Minibinder design against a Clostridium perfringens sigma-70 region 4 protein

A histidine sits among leucines, phenylalanines and glutamates on a long helix of the target, an RNA polymerase sigma-70 region 4 domain-containing protein from Clostridium perfringens. An 84-residue minibinder lays its two helices along this surface. All structures and outcomes here come from computational prediction, and none has been tested experimentally.

Target sequence: MTKEQKEKIKKLLSNYKTMKVQIECIDYEIELLKEHIEFLKEFRDSDNYIIESNKEIEHKRAIRKRLEECINSIDNALNEMSDTERKIVELRYLEGEKHTWKEIGNVIGYSEIYCRKGLFDKCLKILYENIKIYNKQVDKIHI

Starting binder: EEVKELKKEFREKLKEAKEELRDIFDLFRKEKNRVKKNGGGGNDKDDKDRAEKAIERSDKKIRTAQEFIRKFGSEFRRRFRRKE

Predicted complex (target, then binder):
Amino acid sequence: MTKEQKEKIKKLLSNYKTMKVQIECIDYEIELLKEHIEFLKEFRDSDNYIIESNKEIEHKRAIRKRLEECINSIDNALNEMSDTERKIVELRYLEGEKHTWKEIGNVIGYSEIYCRKGLFDKCLKILYENIKIYNKQVDKIHI
Amino acid sequence: EEVKELKKEFREKLKEAKEELRDIFDLFRKEKNRVKKNGGGGNDKDDKDRAEKAIERSDKKIRTAQEFIRKFGSEFRRRFRRKE
């Protein structure tokens, strides 16, 4: 793995929870647009508004799909990890506070260096293999 | 823990926004009923003008609600990113 690929995966992990919130926001926008379309159907000269709203819904569905696929790929990678490896990722990237490698080592019972370079590099490999079909698309995920 | 509190705050604000959106949808229903009732009146030009204004008014409200939702999403993302 290149340094650039590792940094993209780290960025993706840092955005894991915000991607879930973004999907919730998208779902509310889609609900709003669908109800507006039902209102507009009662008017003869509303076709342009309906067409534009449907286009926006499809655009938001595409964004939602990419976010959901990314979240699922991270979840699949986490399920392939050992309990120790998963705990490292959770403590470092997925919880609200980013724990230091020293703190992580204390929690899981390994040295700071082994957590950061031994175990976490293995985590990055598992993540890379699960999202490698999105390697070209990691830059395309707008969060 | 701070991300947990921000997530709770966001969900509470989103619930409030959803209730406001429901009120907007009720207004859409009321405007739809008013246009239908008046559309049978007899002045086609006034009925057409009234329908156009209802459509434009509803479109503006939809855009305002969308901006509200996107502002919440952006604010959460900025706060979360600064803490990492």

Each variant is compared with the parent sequence, the best design up to that point. Mutations always refer to the binder, and paired mutations are judged together.

K48V+F76V changes the binder's second helix, where Lys48 grazes target Asp45 and Phe76 rests on target Thr18 and Val21. With both in place, predicted binding stays about level, and the parent sequence is kept. Val48 makes no lasting contact, while Val76 reaches only Val21. A smaller hydrophobic side chain seems sufficient at 76.

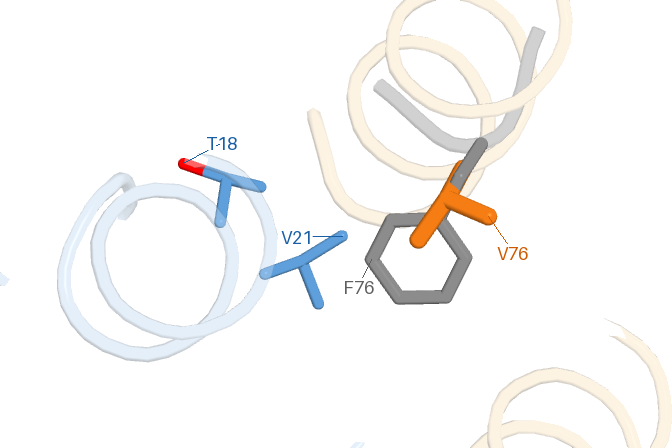
F76V beside target Thr18 and Val21, with the old side chain gray, the new one orange and target residues blue. Each close-up shows one of several predicted models, with close polar atoms joined by dashes; the text goes by what most predictions agree on, which may be fewer bonds.

Q66T+E84L replaces Gln66, which hydrogen-bonds to target Glu29 and Glu56, and the terminal Glu84, which hydrogen-bonds to target Ser14. Predicted affinity stands below that of the parent sequence. Thr66 only brushes Glu29, and Leu84 lies against Ser14. Threonine may be too short to replace the contacts it removes, though the lost bond at the terminus could also matter.

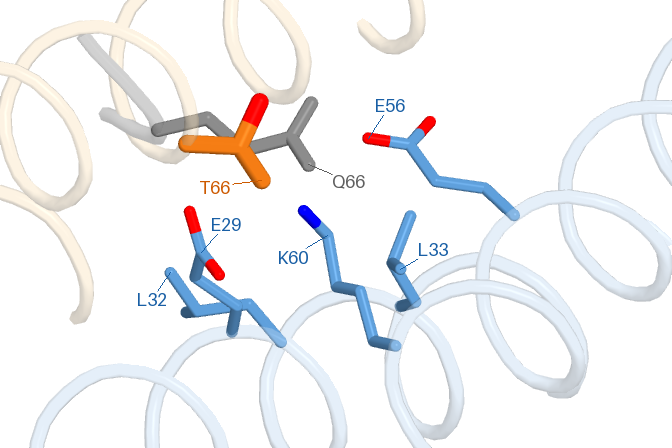
Q66T with target Glu29, Leu32, Leu33, Glu56 and Lys60.

I69N+R77E alters Ile69, nestled among target Cys25, Tyr28 and Glu29, and Arg77, which leans on target Thr18. In silico, the pair should lower affinity sharply. The variant has no reliable placement on the target, so its contacts are unknown. Burying a polar amide in place of isoleucine is a plausible cause, but the charge reversal at 77 cannot be excluded.

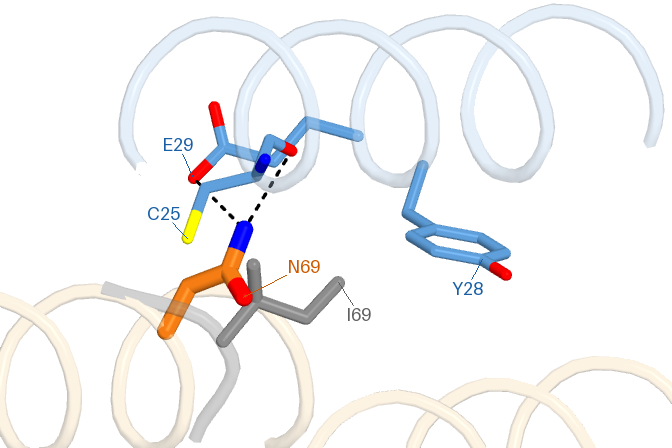
I69N with target Cys25, Tyr28 and Glu29.

Q66K+F76Q revisits Gln66, with its bonds to target Glu29 and Glu56, and Phe76, over target Thr18 and Val21. Here the mutations lower predicted binding. Lys66 forms a salt bridge with Glu56 but gives up Glu29, and Gln76 touches only Val21. Valine at 76 loses the same Thr18 contact without evident cost, so the likelier causes are glutamine's polarity or the lysine at 66.

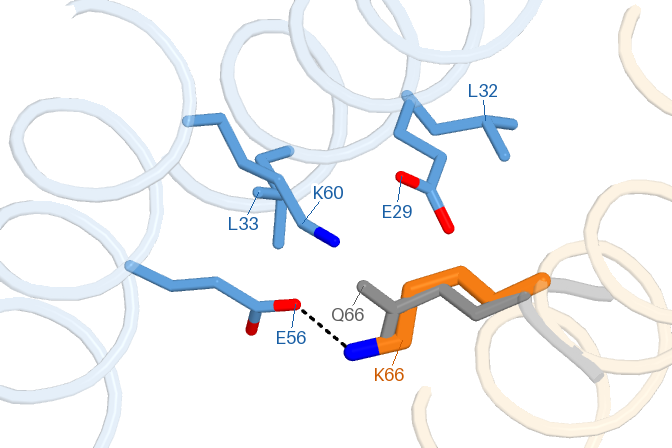
Q66K with target Glu29, Leu32, Leu33, Glu56 and Lys60.

K18V+S58E changes both helices. Lys18 lies on target Tyr28, while Ser58 hydrogen-bonds to target His36 and sits against target Phe39. When you put this pair into the binder, predicted affinity falls steeply. No dependable binding arrangement emerges. Glutamate may be too large and charged for the space serine occupies, although the shortened side chain at 18 may contribute.

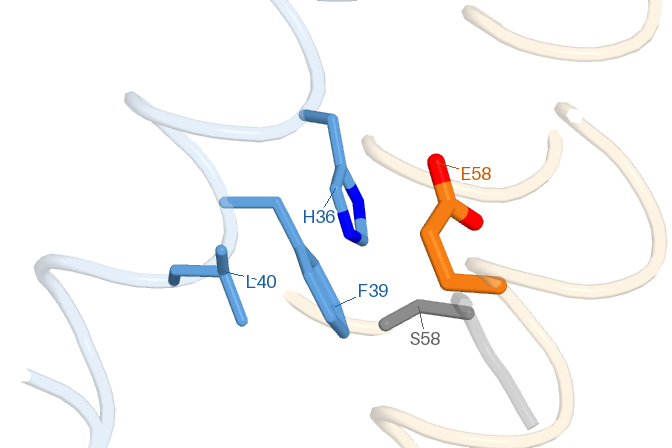
S58E with target His36, Phe39 and Leu40.

E1M+S58L swaps Glu1, which has no stable target contact, and again Ser58, beside target His36 and Phe39. With these in place, computed binding falls, and the binder's placement is again uncertain. Since the first residue lies outside the interface, Leu58 is the likelier cause. Leucine is uncharged, which suggests that added bulk or loss of the hydroxyl is costly in itself.

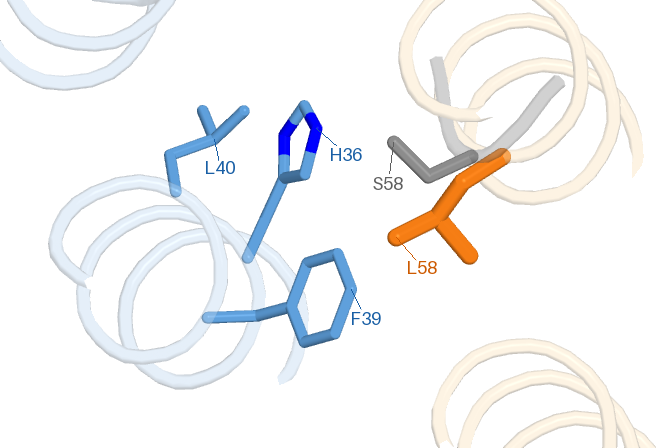
S58L with target His36, Phe39 and Leu40.

E52Q+G73H replaces Glu52, which makes no persistent contact, and Gly73, which just reaches target Cys25. Predicted affinity stands above that of the parent sequence, and this variant becomes the new parent. Gln52 skims target Tyr49, and His73 settles against target Gln22. Histidine probably fills space that glycine leaves empty, and replacing glycine generally steadies a helix. Removing a negative charge near an acidic target may also help. Some contacts elsewhere differ in this new parent.

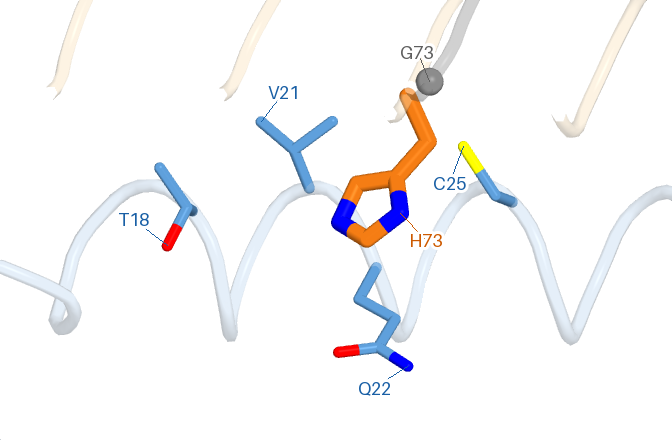
G73H with target Thr18, Val21, Gln22 and Cys25.

A54P+R63Y changes Ala54, which sits against target Phe43, and Arg63, now salt-bridged to target Glu56. In silico, these mutations should greatly lower affinity. The variant finds no trustworthy pose. Proline lacks the backbone hydrogen that a helix needs and may distort the second helix, while tyrosine cannot replace the charge pairing.

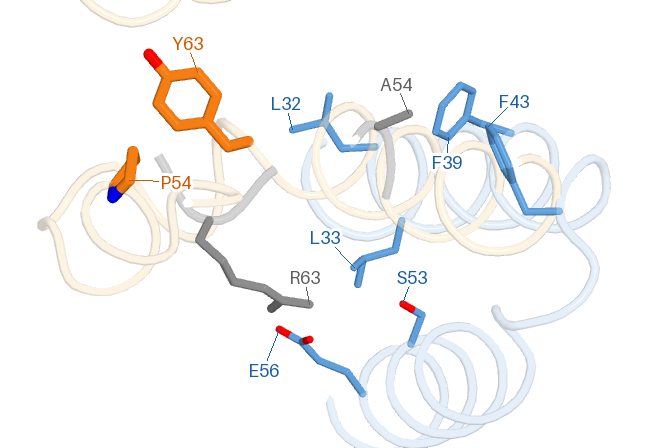
R63Y+A54P laid onto the earlier design's pose, with target Leu32, Leu33, Phe39, Phe43, Ser53 and Glu56.

I55T+R81E alters Ile55, set among target Leu40, Phe43 and Tyr49, and Arg81, which hydrogen-bonds to target Asn15 and touches target Ile143. Here the pair lowers modelled binding. Thr55 keeps the same neighbours, but Glu81 makes only glancing contact with Asn15. A hydroxyl probably suits the hydrophobic pocket poorly, and the loss of arginine's reach may add to the cost.

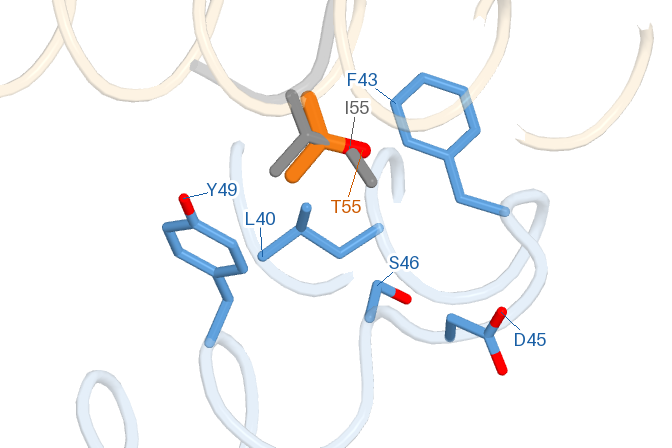
I55T with target Leu40, Phe43, Asp45, Ser46 and Tyr49.

I55V+D59Y changes Ile55 in that same pocket and Asp59, which lies against target His36 and Tyr49. When you put both into the binder, predicted affinity roughly holds, so the parent sequence stays. Val55 keeps the pocket contacts, and Tyr59 keeps its neighbours while adding a hydrogen bond to the Tyr49 backbone. Valine is about the size of threonine, hinting that polarity matters more than size at 55, although Tyr59 could be masking a loss.

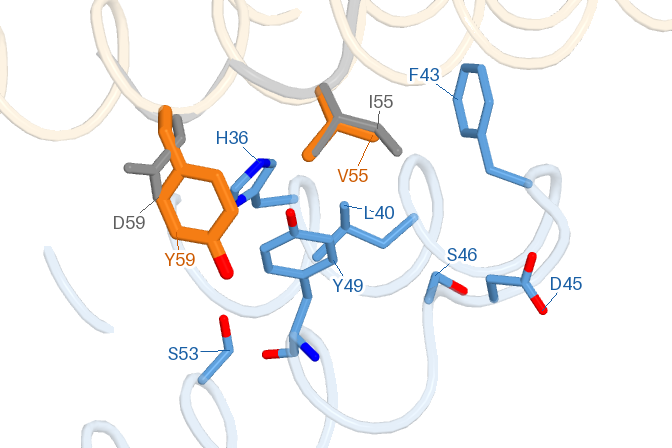
I55V+D59Y with target His36, Leu40, Phe43, Asp45, Ser46, Tyr49 and Ser53.

S58P+D59N replaces Ser58, hydrogen-bonded to target His36 and touching Phe39, and Asp59, next to target His36 and Tyr49. With these in place, predicted binding falls heavily. Pro58 still touches Phe39 but loses the bond to His36, and Asn59 forms one instead. The substitute bond evidently does not compensate, perhaps because proline also disturbs the helix.

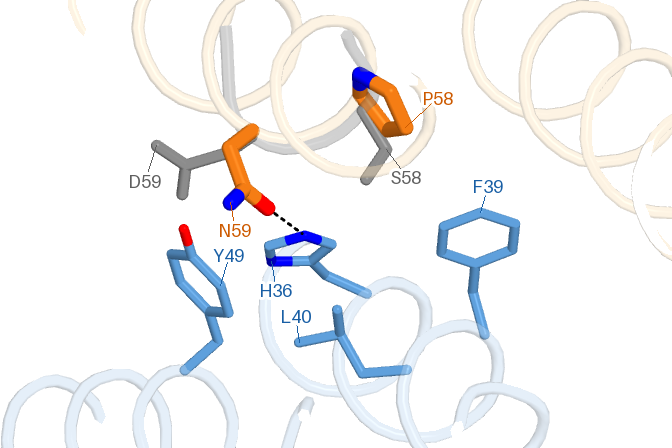
D59N+S58P with target His36, Phe39, Leu40 and Tyr49.

E56K+F76I changes binder Glu56, at the fringe of target Tyr49, and Phe76, on target Thr18 and Val21. Predicted affinity stands about level with that of the parent sequence, which is retained. Lys56 remains peripheral, and Ile76 contacts only Val21. As with valine, an aliphatic side chain seems able to stand in for the ring.

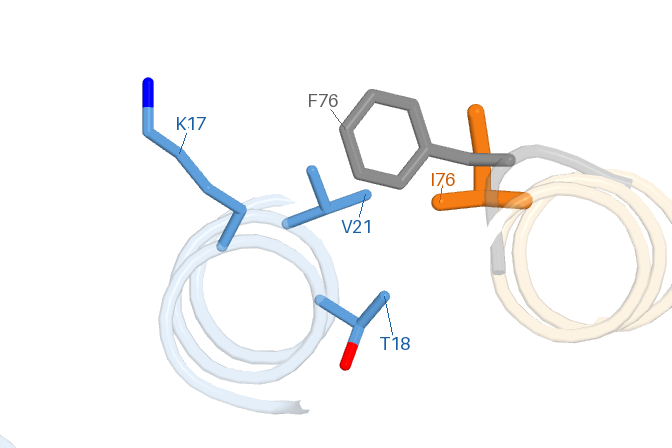
F76I with target Lys17, Thr18 and Val21.

I62W+E84H swaps Ile62, which rests on target Leu32 and His36, and Glu84, now salt-bridged to target Lys98. In silico, the pair should lower affinity. Trp62 touches Leu32 and Leu33 but leaves His36. His84 hydrogen-bonds to the backbone of target Tyr93 and Glu95 and lies along the loop through Lys98. Meanwhile the first helix loses contacts with target Glu31, Glu35 and His36. The bulky tryptophan may displace the binder's centre, at a cost that the terminal contacts do not repay.

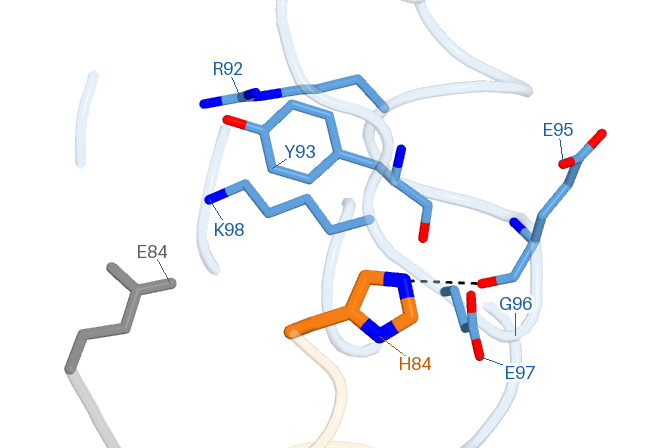
E84H with target Arg92, Tyr93, Glu95, Gly96, Glu97 and Lys98, the old binder laid onto the new pose.

R29P+R81Q replaces Arg29, salt-bridged to target Glu42, and Arg81, which meets target Asn15 and Ile143. Here the mutations lower predicted binding. Pro29 makes no consistent contact, while Gln81 keeps the Asn15 bond but loses Ile143. Other first-helix contacts also disappear, including the salt bridge from Arg11 to target Glu24. This fits a helix disturbed by proline, though both variants that replace Arg81 fare worse.

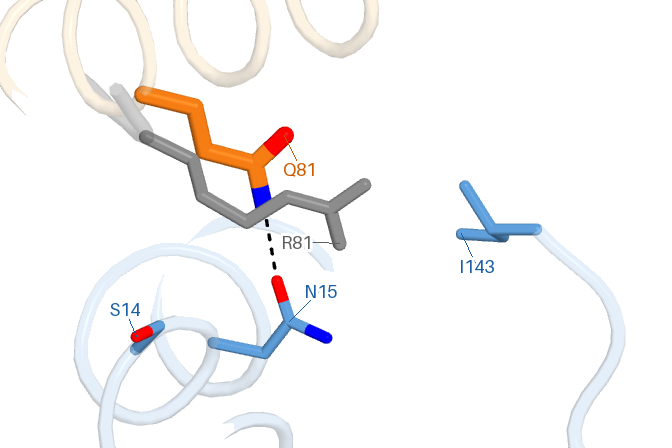
R81Q with target Ser14, Asn15 and Ile143.

K32I+D59E changes Lys32, hydrogen-bonded to the backbone of target Glu42, and Asp59, against target His36 and Tyr49. When you put them into the binder, computed affinity more or less holds, and neither is carried forward. Ile32 lies on target Phe39 and Phe43, Glu59 keeps aspartate's neighbours, and binder Lys36 pairs with Glu42. The hydrophobic contact may simply balance the polar one it replaces.

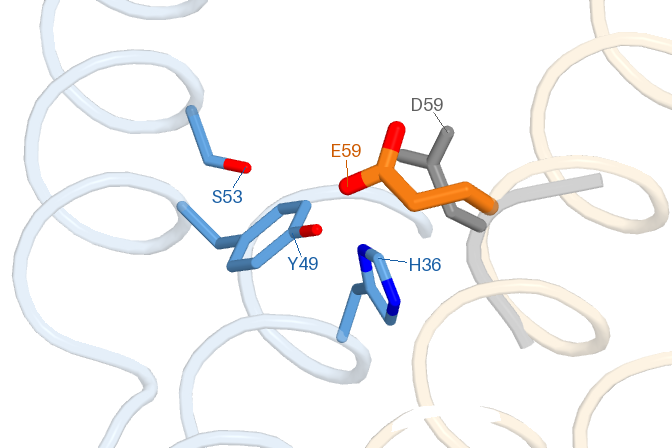
D59E with target His36, Tyr49 and Ser53.

R11H+R22K alters Arg11 and Arg22, which form salt bridges with target Glu24 and Glu35, respectively. With both in place, predicted binding stays about level, leaving the parent sequence unchanged. His11 rests on target Tyr28 and hydrogen-bonds to it, Lys22 has no regular partner, and the bridge from Arg29 to target Glu42 also goes. These salt bridges may be worth little individually, or the Tyr28 contact may offset their loss.

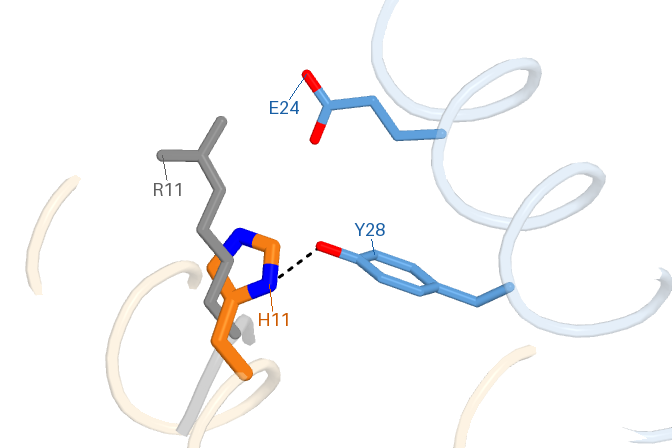
R11H with target Glu24 and Tyr28.

F25L+Q66L replaces Phe25, now against target His36 and Phe39, and Gln66, hydrogen-bonded to target Glu29 and Glu56. Predicted affinity stands above that of the parent sequence, and both mutations are kept. Leu25 contacts Phe39, Glu42 and Phe43, while Leu66 lies on Glu29 and Leu32. The first helix appears to shift, bringing Leu14 onto target Glu31 and Leu32, and Arg11 onto target Tyr28. Unlike threonine or lysine, leucine at 66 picks up hydrophobic contact with Leu32, which may repay the lost hydrogen bonds. The gain could equally come from Leu25.

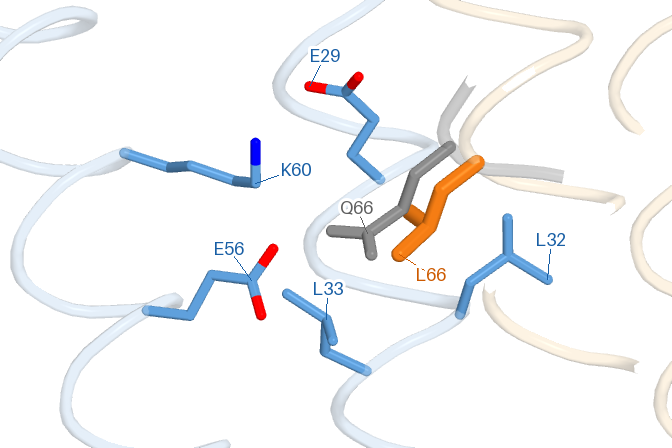
Q66L with target Glu29, Leu32, Leu33, Glu56 and Lys60.

The best design overall carries F25L+E52Q+Q66L+G73H. It is predicted to bind far better than the starting binder, with a confidently modelled interface.

Final binder: EEVKELKKEFREKLKEAKEELRDILDLFRKEKNRVKKNGGGGNDKDDKDRAQKAIERSDKKIRTALEFIRKFHSEFRRRFRRKE

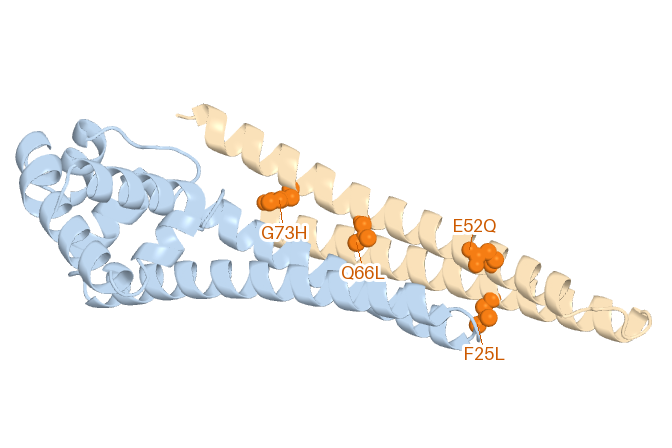
The final complex, with the target pale blue, the binder pale orange and side chains that differ from the start as orange spheres.

The predictions favor a binder that covers the target's long helix with medium-sized hydrophobic side chains. Binder Leu21, Leu25, Phe28, Ala54 and Ile55 surround target Phe39 and Phe43, while Leu14, Ile62, Leu66 and Ile69 cover the stretch from target Cys25 to His36. Beside His36, the preference is for a small hydrogen-bonding residue at binder position 58, where every replacement for serine occurs in a variant predicted to bind less well.

Toward the edges, the predictions favor histidine at 73 against target Gln22, together with glutamine at 52 near target Tyr49. They accept phenylalanine, isoleucine or valine at 76, and aspartate, glutamate or tyrosine at 59. Arginines remain at 29, 63, 77 and 81, though extra polar contacts alone do not reliably improve predicted binding. The changes to avoid appear to be prolines within either helix, polar residues at 55, 69 or 76, threonine or lysine at 66, and added bulk at 58 or 62. Each of these preferences is inferred from paired mutations.